# Mutating a minibinder against an SCP2 domain protein

The target is an SCP2 sterol-binding domain-containing protein from Actinomycetota.

Target sequence: MPNPFLSDAWLDDAQKLGEEAPTPTGAAADLVLNIKIQDAPDGPKELNMQAGKFGRGLVDSAPTTVTIPYDVAKAMFIDGNPQAAMQAFMAGQIKVEGDMTKLMAMQSAGGPTPEQAAFQQKLKDITA

Starting binder: SREERILSAKAVFILILPYFRRFIKENSKAEIRRFFKELTGEELEEEEEEEEEEEEEERRFIMQFFRAYIRKTIRQLDNQ

Modelled complex:
Amino acid sequence: MPNPFLSDAWLDDAQKLGEEAPTPTGAAADLVLNIKIQDAPDGPKELNMQAGKFGRGLVDSAPTTVTIPYDVAKAMFIDGNPQAAMQAFMAGQIKVEGDMTKLMAMQSAGGPTPEQAAFQQKLKDITA
Amino acid sequence: SREERILSAKAVFILILPYFRRFIKENSKAEIRRFFKELTGEELEEEEEEEEEEEEEERRFIMQFFRAYIRKTIRQLDNQ
Repeated sequence: MPNPFLSDAWLDDAQKLGEEAPTPTGAAADLVLNIKIQDAPDGPKELNMQAGKFGRGLVDSAPTTVTIPYDVAKAMFIDGNPQAAMQAFMAGQIKVEGDMTKLMAMQSAGGPTPEQAAFQQKLKDITA
Repeated sequence: SREERILSAKAVFILILPYFRRFIKENSKAEIRRFFKELTGEELEEEEEEEEEEEEEERRFIMQFFRAYIRKTIRQLDNQ
């Protein structure tokens, strides 16, 4: 049964899916992020992401924090809507703070692998 | 600091880079030009020669979006 993006039930389902996600290679394998989601319907969300797997809460080990509005995060991660992501970018709605060295290394990364695309579709399938 | 703000702008751009690539790959030049103008208020500079490879054209368009974003970021810092 699909759940609202970033609801408690959604997070439970998405985290289980993440355990089956492909292990990232290259620069992505070393990436550790804290993620703050603003303006979610039930309040702000705090997440971490380590090597493509996310969890609840912020972690002290993350050198980098990304802050994104809820609707923008849904457009990027669930809808795959490039225009919405680009609009949010140009409007300054996405913030990155901290040590950006690992994130800057991502600029040479290619597009999604077939396994990554399948994972994104599974996330979309669990989202209301 | 100003340096930190510029680095942050670059980092945000890298997060969004796959979406820029997808947009450019999936849309006509006319649509790209329209969206660039809508987002930035500036005119997209187009290749005058027809022999540019697709990947080079993609990088050139992406860099124009990035430069426009940086100009906007610097303008906002100057207005603080």

Every structure and binding outcome here is a computed prediction rather than a measurement.

## Mutant 1

Q: Is Ile16Val in the binder predicted to improve the fit with the target?

A: Yes, predicted binding improves. On the binder's first helix, Ile16 lies against target Met76, Ala85, Phe89 and Ile94, whereas valine keeps only Phe89. Fewer contacts do not explain a gain, though the smaller side chain may let the helix settle more comfortably. Val16 is carried forward in the new running best.

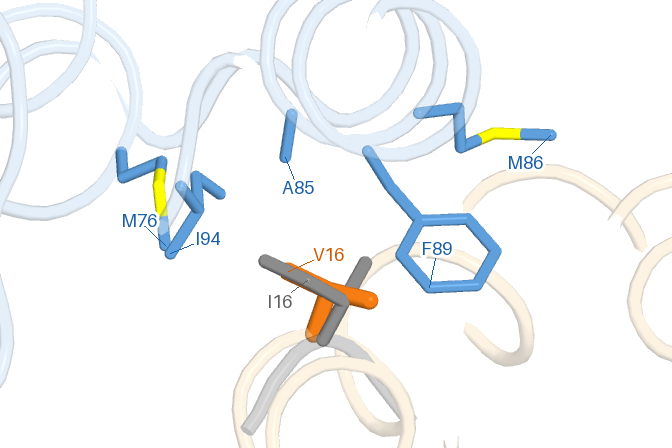
Ile16Val beside target Met76, Ala85, Phe89 and Ile94, with the old side chain gray, the new one orange and target residues blue. Here and below, any dashes link polar atoms that lie close in one sampled model; only those that persist from model to model count as bonds in the text.

## Mutant 2

Q: Would Tyr19Leu tighten or loosen the modelled grip on the target?

A: Loosen it. Tyr19, on the binder's first helix, hydrogen-bonds to the backbone of target Met76 and rests against Met76, Pro82 and Ala85. Leucine loses that bond and the Ala85 contact, while binder Arg22 loses its bond to the target's Gly80 backbone. A hydrophobic side chain alone seems insufficient here.

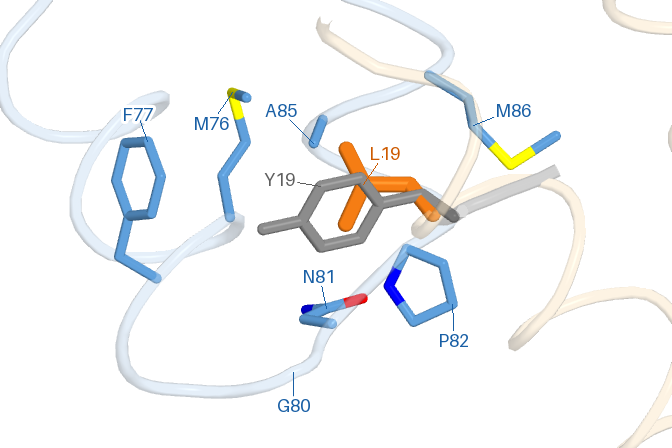
Tyr19Leu near target Met76, Gly80, Pro82 and Ala85.

## Mutant 3

Q: Give a verdict on Phe23Ser + Tyr69Asp + Lys72Ile: tighter, looser or the same predicted binding?

A: Much looser. In the running best, binder Phe23 covers target Pro82, Gln83 and Met86. On the binder's third helix, Tyr69 meets target Phe89 and Met90, and Lys72 bonds to the Met90 backbone. The mutant cannot be placed reliably. Trading two rings for small polar groups plausibly strips away hydrophobic cover, but no single mutation can be blamed.

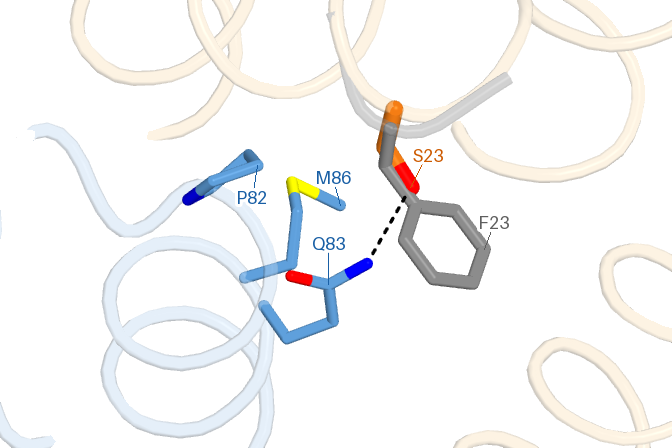
Phe23Ser with target Pro82, Gln83 and Met86.

## Mutant 4

Q: Could Tyr19Trp + Phe35Arg + Leu39Gln weaken the interaction?

A: Yes, it is predicted to. Binder Trp19 preserves the bond to the target's Met76 backbone. On the binder's second helix, however, Arg35 and Gln39 both give up target Met86 and Gln87, leaving a hydrogen bond to Gln83 and a contact with Met90, respectively. Polar groups may suit this methionine-rich patch poorly, although the tryptophan could also contribute.

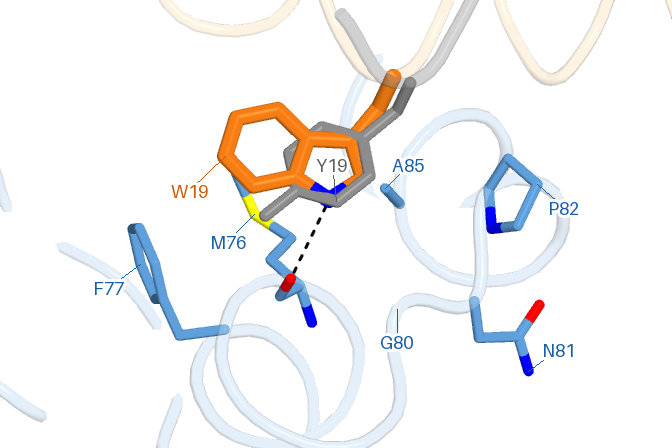
Tyr19Trp beside target Met76, Phe77 and Ala85.

## Mutant 5

Q: Is Leu7Met + Arg21Asp + Tyr69Glu expected to bind better or worse than the running best?

A: Far worse. Beforehand, binder Leu7 touches target Met100, binder Arg21 grazes target Ala109 and Gly110, and binder Tyr69 covers target Phe89 and Met90. Afterward, no dependable binding arrangement emerges. As in mutant 3, an acid at position 69 is a suspect, but it again arrives with other changes.

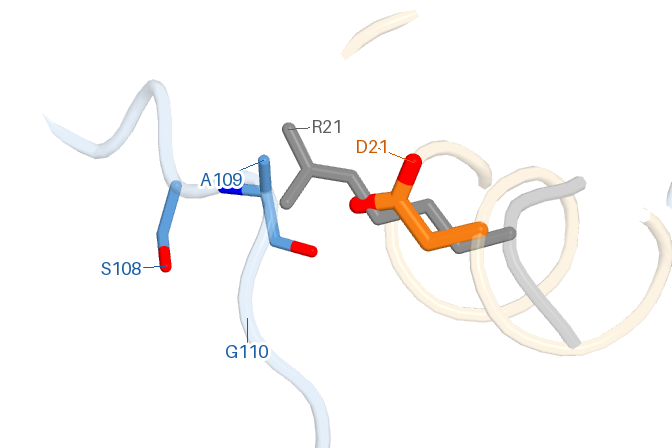
Arg21Asp near target Ser108, Ala109 and Gly110.

## Mutant 6

Q: Is predicted binding diminished in the Phe65Asn mutant?

A: Yes, greatly. Phe65 reaches from the binder's third helix to target Met86, while the small, polar asparagine makes no lasting target contact. Binder Phe20 and Tyr69 also lose target Phe89. New contacts appear elsewhere, suggesting that the ring helps hold the surrounding interface in position.

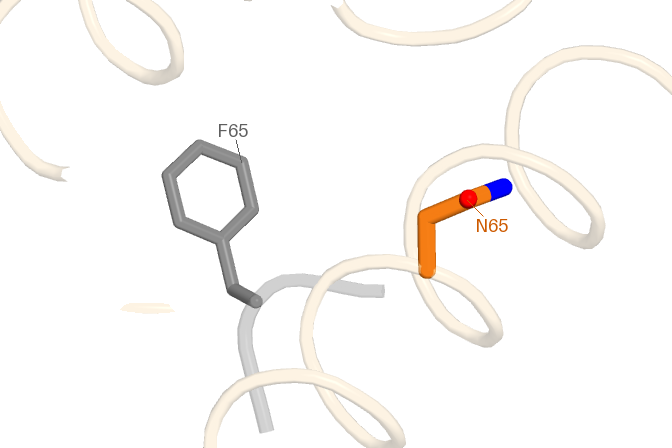
Phe65Asn, with the old binder superimposed on the new pose and no target residue near enough to show.

## Mutant 7

Q: Does Tyr69Ile improve complementarity at the modelled interface?

A: No, predicted binding worsens. Isoleucine still touches target Phe89 and Met90, but nearby binder Lys72 exchanges its hydrogen bond to the Met90 backbone for simple packing. The shorter, branched side chain may support this edge of the interface less well despite being hydrophobic.

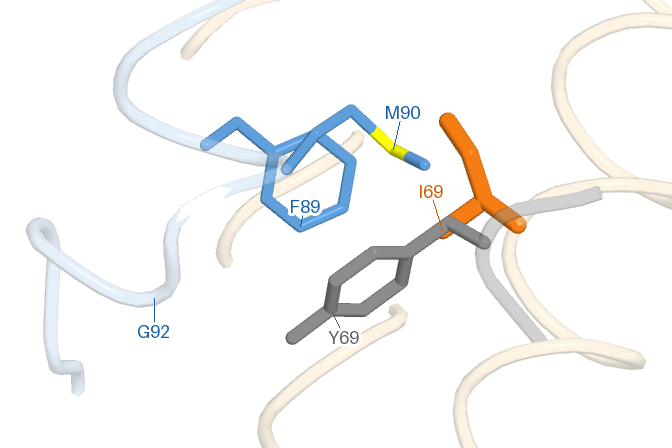
Tyr69Ile beside target Phe89, Met90 and Gly92.

## Mutant 8

Q: Would Phe20Ala tighten or loosen the predicted grip?

A: Neither, likely. Phe20, on the binder's first helix, contacts target Met86 and Phe89. Alanine retains only Met86, and binder Phe23 loses its own contact with that methionine. The ring appears dispensable, perhaps because other side chains cover both target residues. The running best keeps Phe20.

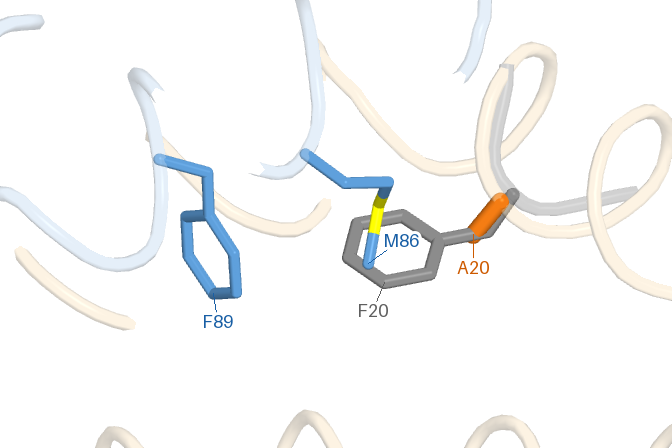
Phe20Ala with target Met86 and Phe89.

## Mutant 9

Q: What is the verdict on Lys10Arg + Leu17Arg + Tyr69Phe: tighter, looser or the same?

A: About the same, by prediction. Binder Arg10 keeps target Met104, and binder Phe69 keeps target Phe89 and Met90, hinting that the tyrosine hydroxyl is unnecessary. Binder Arg17 adds a bond to the target's Gln107 backbone where leucine had no stable contact, while binder Ile14 loses target Met106. None of these mutations is kept.

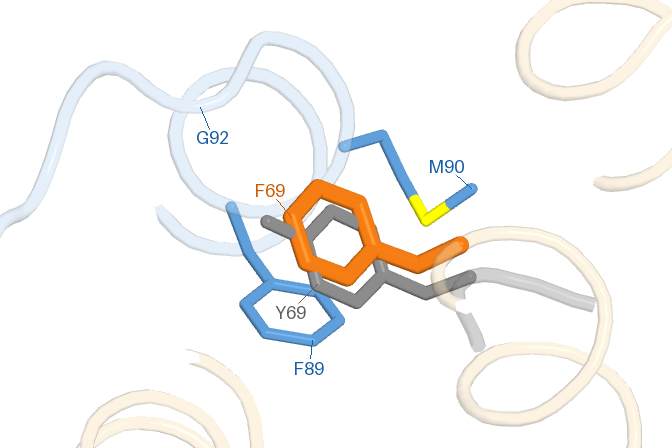
Tyr69Phe beside target Phe89, Met90 and Gly92.

## Mutant 10

Q: Could Leu39Pro weaken the interaction with the target?

A: Yes, predicted binding falls sharply. Binder Leu39 nestles against target Met86, Gln87 and Met90, and proline holds none of them. Lacking a backbone amide hydrogen, proline may also distort the second helix, which would fit the reshuffling of neighboring contacts.

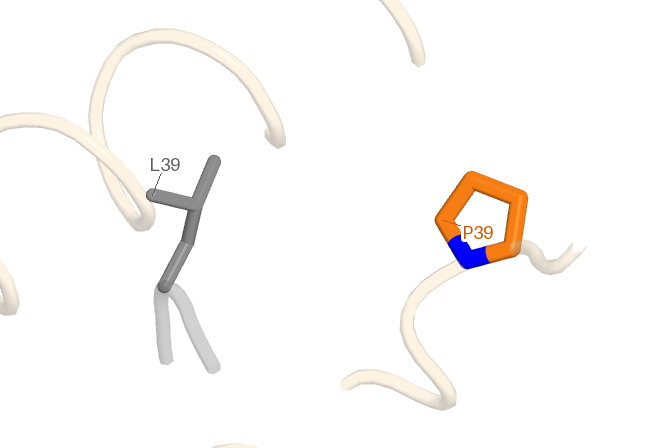
Leu39Pro, with the old binder overlaid on the new pose and no target residue within drawing range.

## Mutant 11

Q: Is Phe23Arg expected to bind better or worse than the running best?

A: Worse; predicted binding drops. The first-helix ring's contacts with target Pro82, Gln83 and Met86 give way to a hydrogen bond with the target's Asp79 backbone. The binder shifts, and its Ser8 loses a bond to the target's Val96 backbone. The new polar link apparently cannot replace the ring's anchoring role.

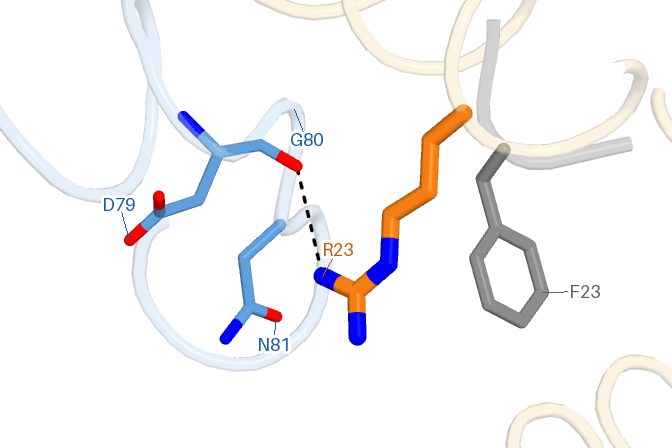
Phe23Arg near target Asp79, Gly80 and Asn81, with the old binder superimposed on the new pose.

## Mutant 12

Q: Is computed binding diminished by Phe13Tyr + Phe20Leu + Phe35Val?

A: Yes, severely. Binder Tyr13 still meets target Phe89, but binder Leu20 loses it and keeps only Met86. Binder Val35 merely brushes target Gln83 and Met86, where phenylalanine covered both along with Gln87. Thinner packing may add up, but since Phe20Ala is tolerated, the contacts do not clearly explain so large a drop.

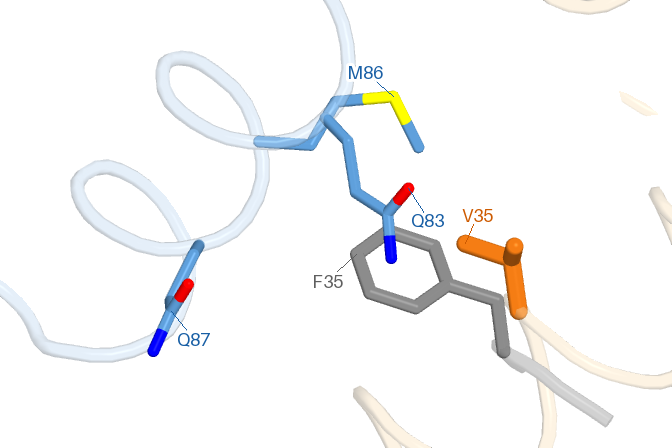
Phe35Val with target Gln83, Met86 and Gln87.

## Mutant 13

Q: Does Leu15Ala + Tyr19Gln + Phe23Leu improve the modelled fit?

A: No, predicted binding worsens greatly. Binder Leu15 reaches target Val66 and Leu103, whereas alanine hardly reaches the target at all. Binder Gln19 keeps the bond to the target's Met76 backbone but loses Pro82, and binder Leu23 loses target Met86. Reduced hydrophobic bulk along the first helix is a plausible shared cause.

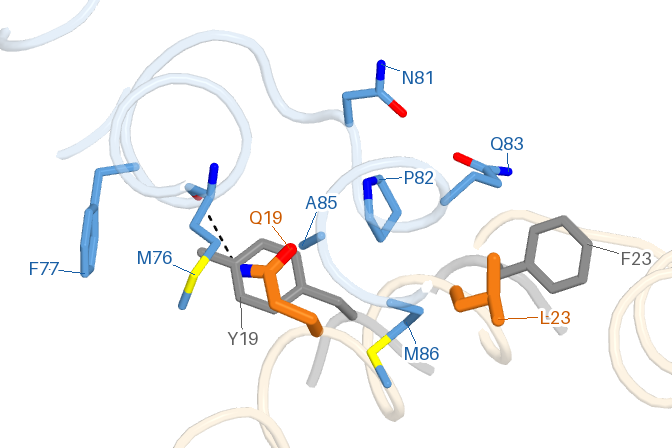
Tyr19Gln + Phe23Leu near target Met76, Pro82, Gln83, Ala85 and Met86.

## Mutant 14

Q: Would Phe65Leu tighten or loosen the computed grip?

A: Loosen it, by a wide margin. Leucine fails to maintain the ring's contact with target Met86, and binder Leu39 loses that methionine too. Together with Phe65Asn, this suggests that position 65 needs the reach or shape of phenylalanine as well as its hydrophobicity.

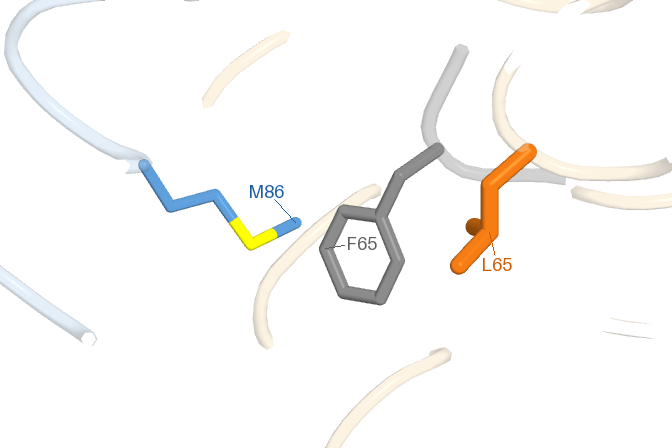
Phe65Leu beside target Met86.

## Mutant 15

Q: Give a verdict on Ile14Gly + Leu17Met + Phe65Ile: tighter, looser or the same predicted binding?

A: Far looser. Binder Ile14 lies against target Met104, Met106 and Gln107; glycine largely vacates that patch and tends to destabilize helices. Binder Met17 gains target Gln107, but binder Ile65 only skims target Met86 and Met90. The result fits the other replacements of Phe65, though the individual effects cannot be separated.

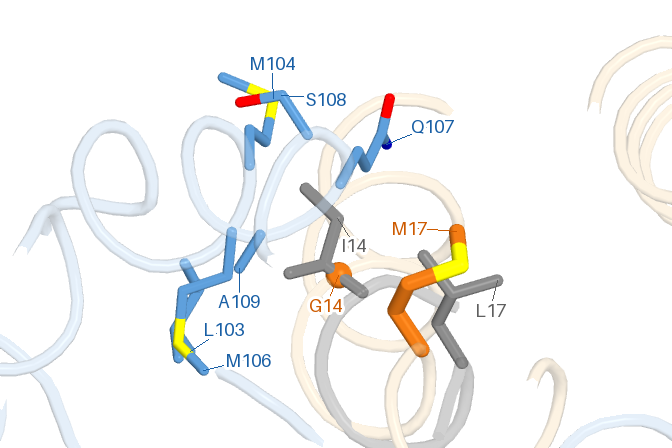
Ile14Gly + Leu17Met near target Leu103, Met104, Met106 and Gln107.

## Mutant 16

Q: Could Lys10Arg + Arg22Lys + Tyr69Arg weaken the interaction?

A: Unlikely; it is predicted to strengthen it. Binder Arg10 keeps target Met104 and adds a hydrogen bond to Gln107. Binder Lys22 preserves the bond to the target's Gly80 backbone and also touches Pro82. Binder Arg69 stays against target Phe89 and Met90 while gaining a bond to the Phe89 backbone. Contacts with target Met106 and Gln87 are lost by binder Ile14 and Phe35, respectively.

Arginine can lay its carbon chain on a hydrophobic surface while its tip donates hydrogen bonds, which may help here. No mutation earns sole credit, and all three join the running best.

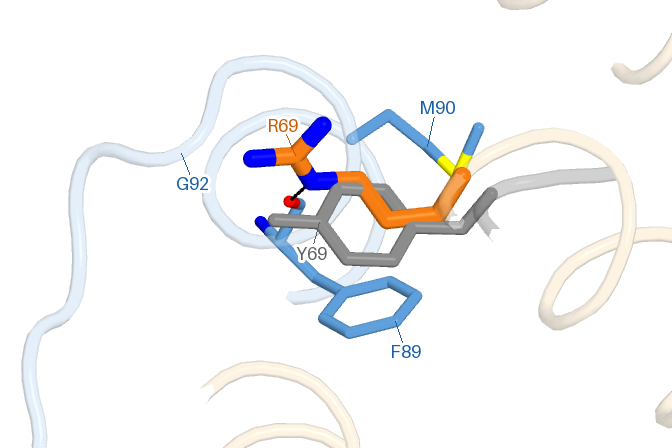
Tyr69Arg beside target Phe89, Met90 and Gly92.

## Mutant 17

Q: Is Phe35Val + Glu53Ser + Met63Gln expected to bind better or worse than the running best?

A: Neither; predicted binding is about the same. Binder Val35 only grazes target Gln83 and Met86, which phenylalanine covered, while binder Thr40 picks up target Met90. Binder positions 53, in a loop, and 63, on the third helix, have no persistent target contact before or after. Phe35Val is tolerable in this setting, so it may not alone explain mutant 12. The running best is unchanged.

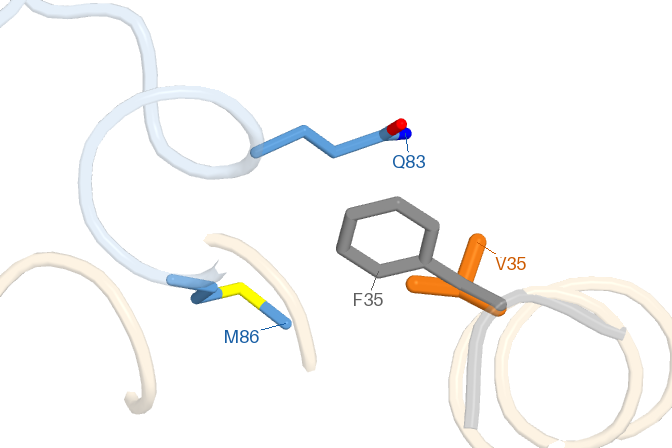
Phe35Val with target Gln83 and Met86.

## The overall best design

Mutant 16 is the best design, carrying Lys10Arg + Ile16Val + Arg22Lys + Tyr69Arg relative to the start. Its predicted binding is far better than the starting binder's, and its interface is modelled with confidence.

Final binder: SREERILSARAVFILVLPYFRKFIKENSKAEIRRFFKELTGEELEEEEEEEEEEEEEERRFIMQFFRARIRKTIRQLDNQ

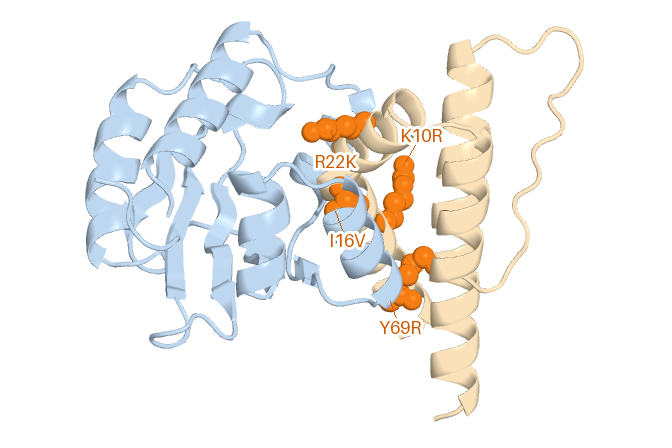
The whole final complex, with the target pale blue, the binder pale orange and side chains that differ from the start as orange spheres.

## What this target wants from a binder

The predictions favor hydrophobic cover over target Met86, Phe89 and Met90. The clearest support is for binder Phe65, Leu39 and Phe23, along with Tyr19, which combines packing with a bond to the target's Met76 backbone. Binder Ile14 and Leu15 extend the hydrophobic surface, though they are tested only in combinations. More bulk is not always favored: valine beats isoleucine at position 16, position 20 tolerates alanine, and position 35 accepts valine in one setting.

Around this center, the predictions favor long hydrogen-bond donors, with binder Arg10, Lys22 and Arg69 supported as a set. They reach target Gln107 and the backbones of Gly80 and Phe89, while binder Lys72 bonds to the target's Met90 backbone.

In the binder, the predictions argue against smaller side chains at 65, proline at 39, arginine at 23, leucine at 19 and isoleucine at 69. With less certainty, they also disfavor acids at 69 and polar replacements at 35 and 39 together.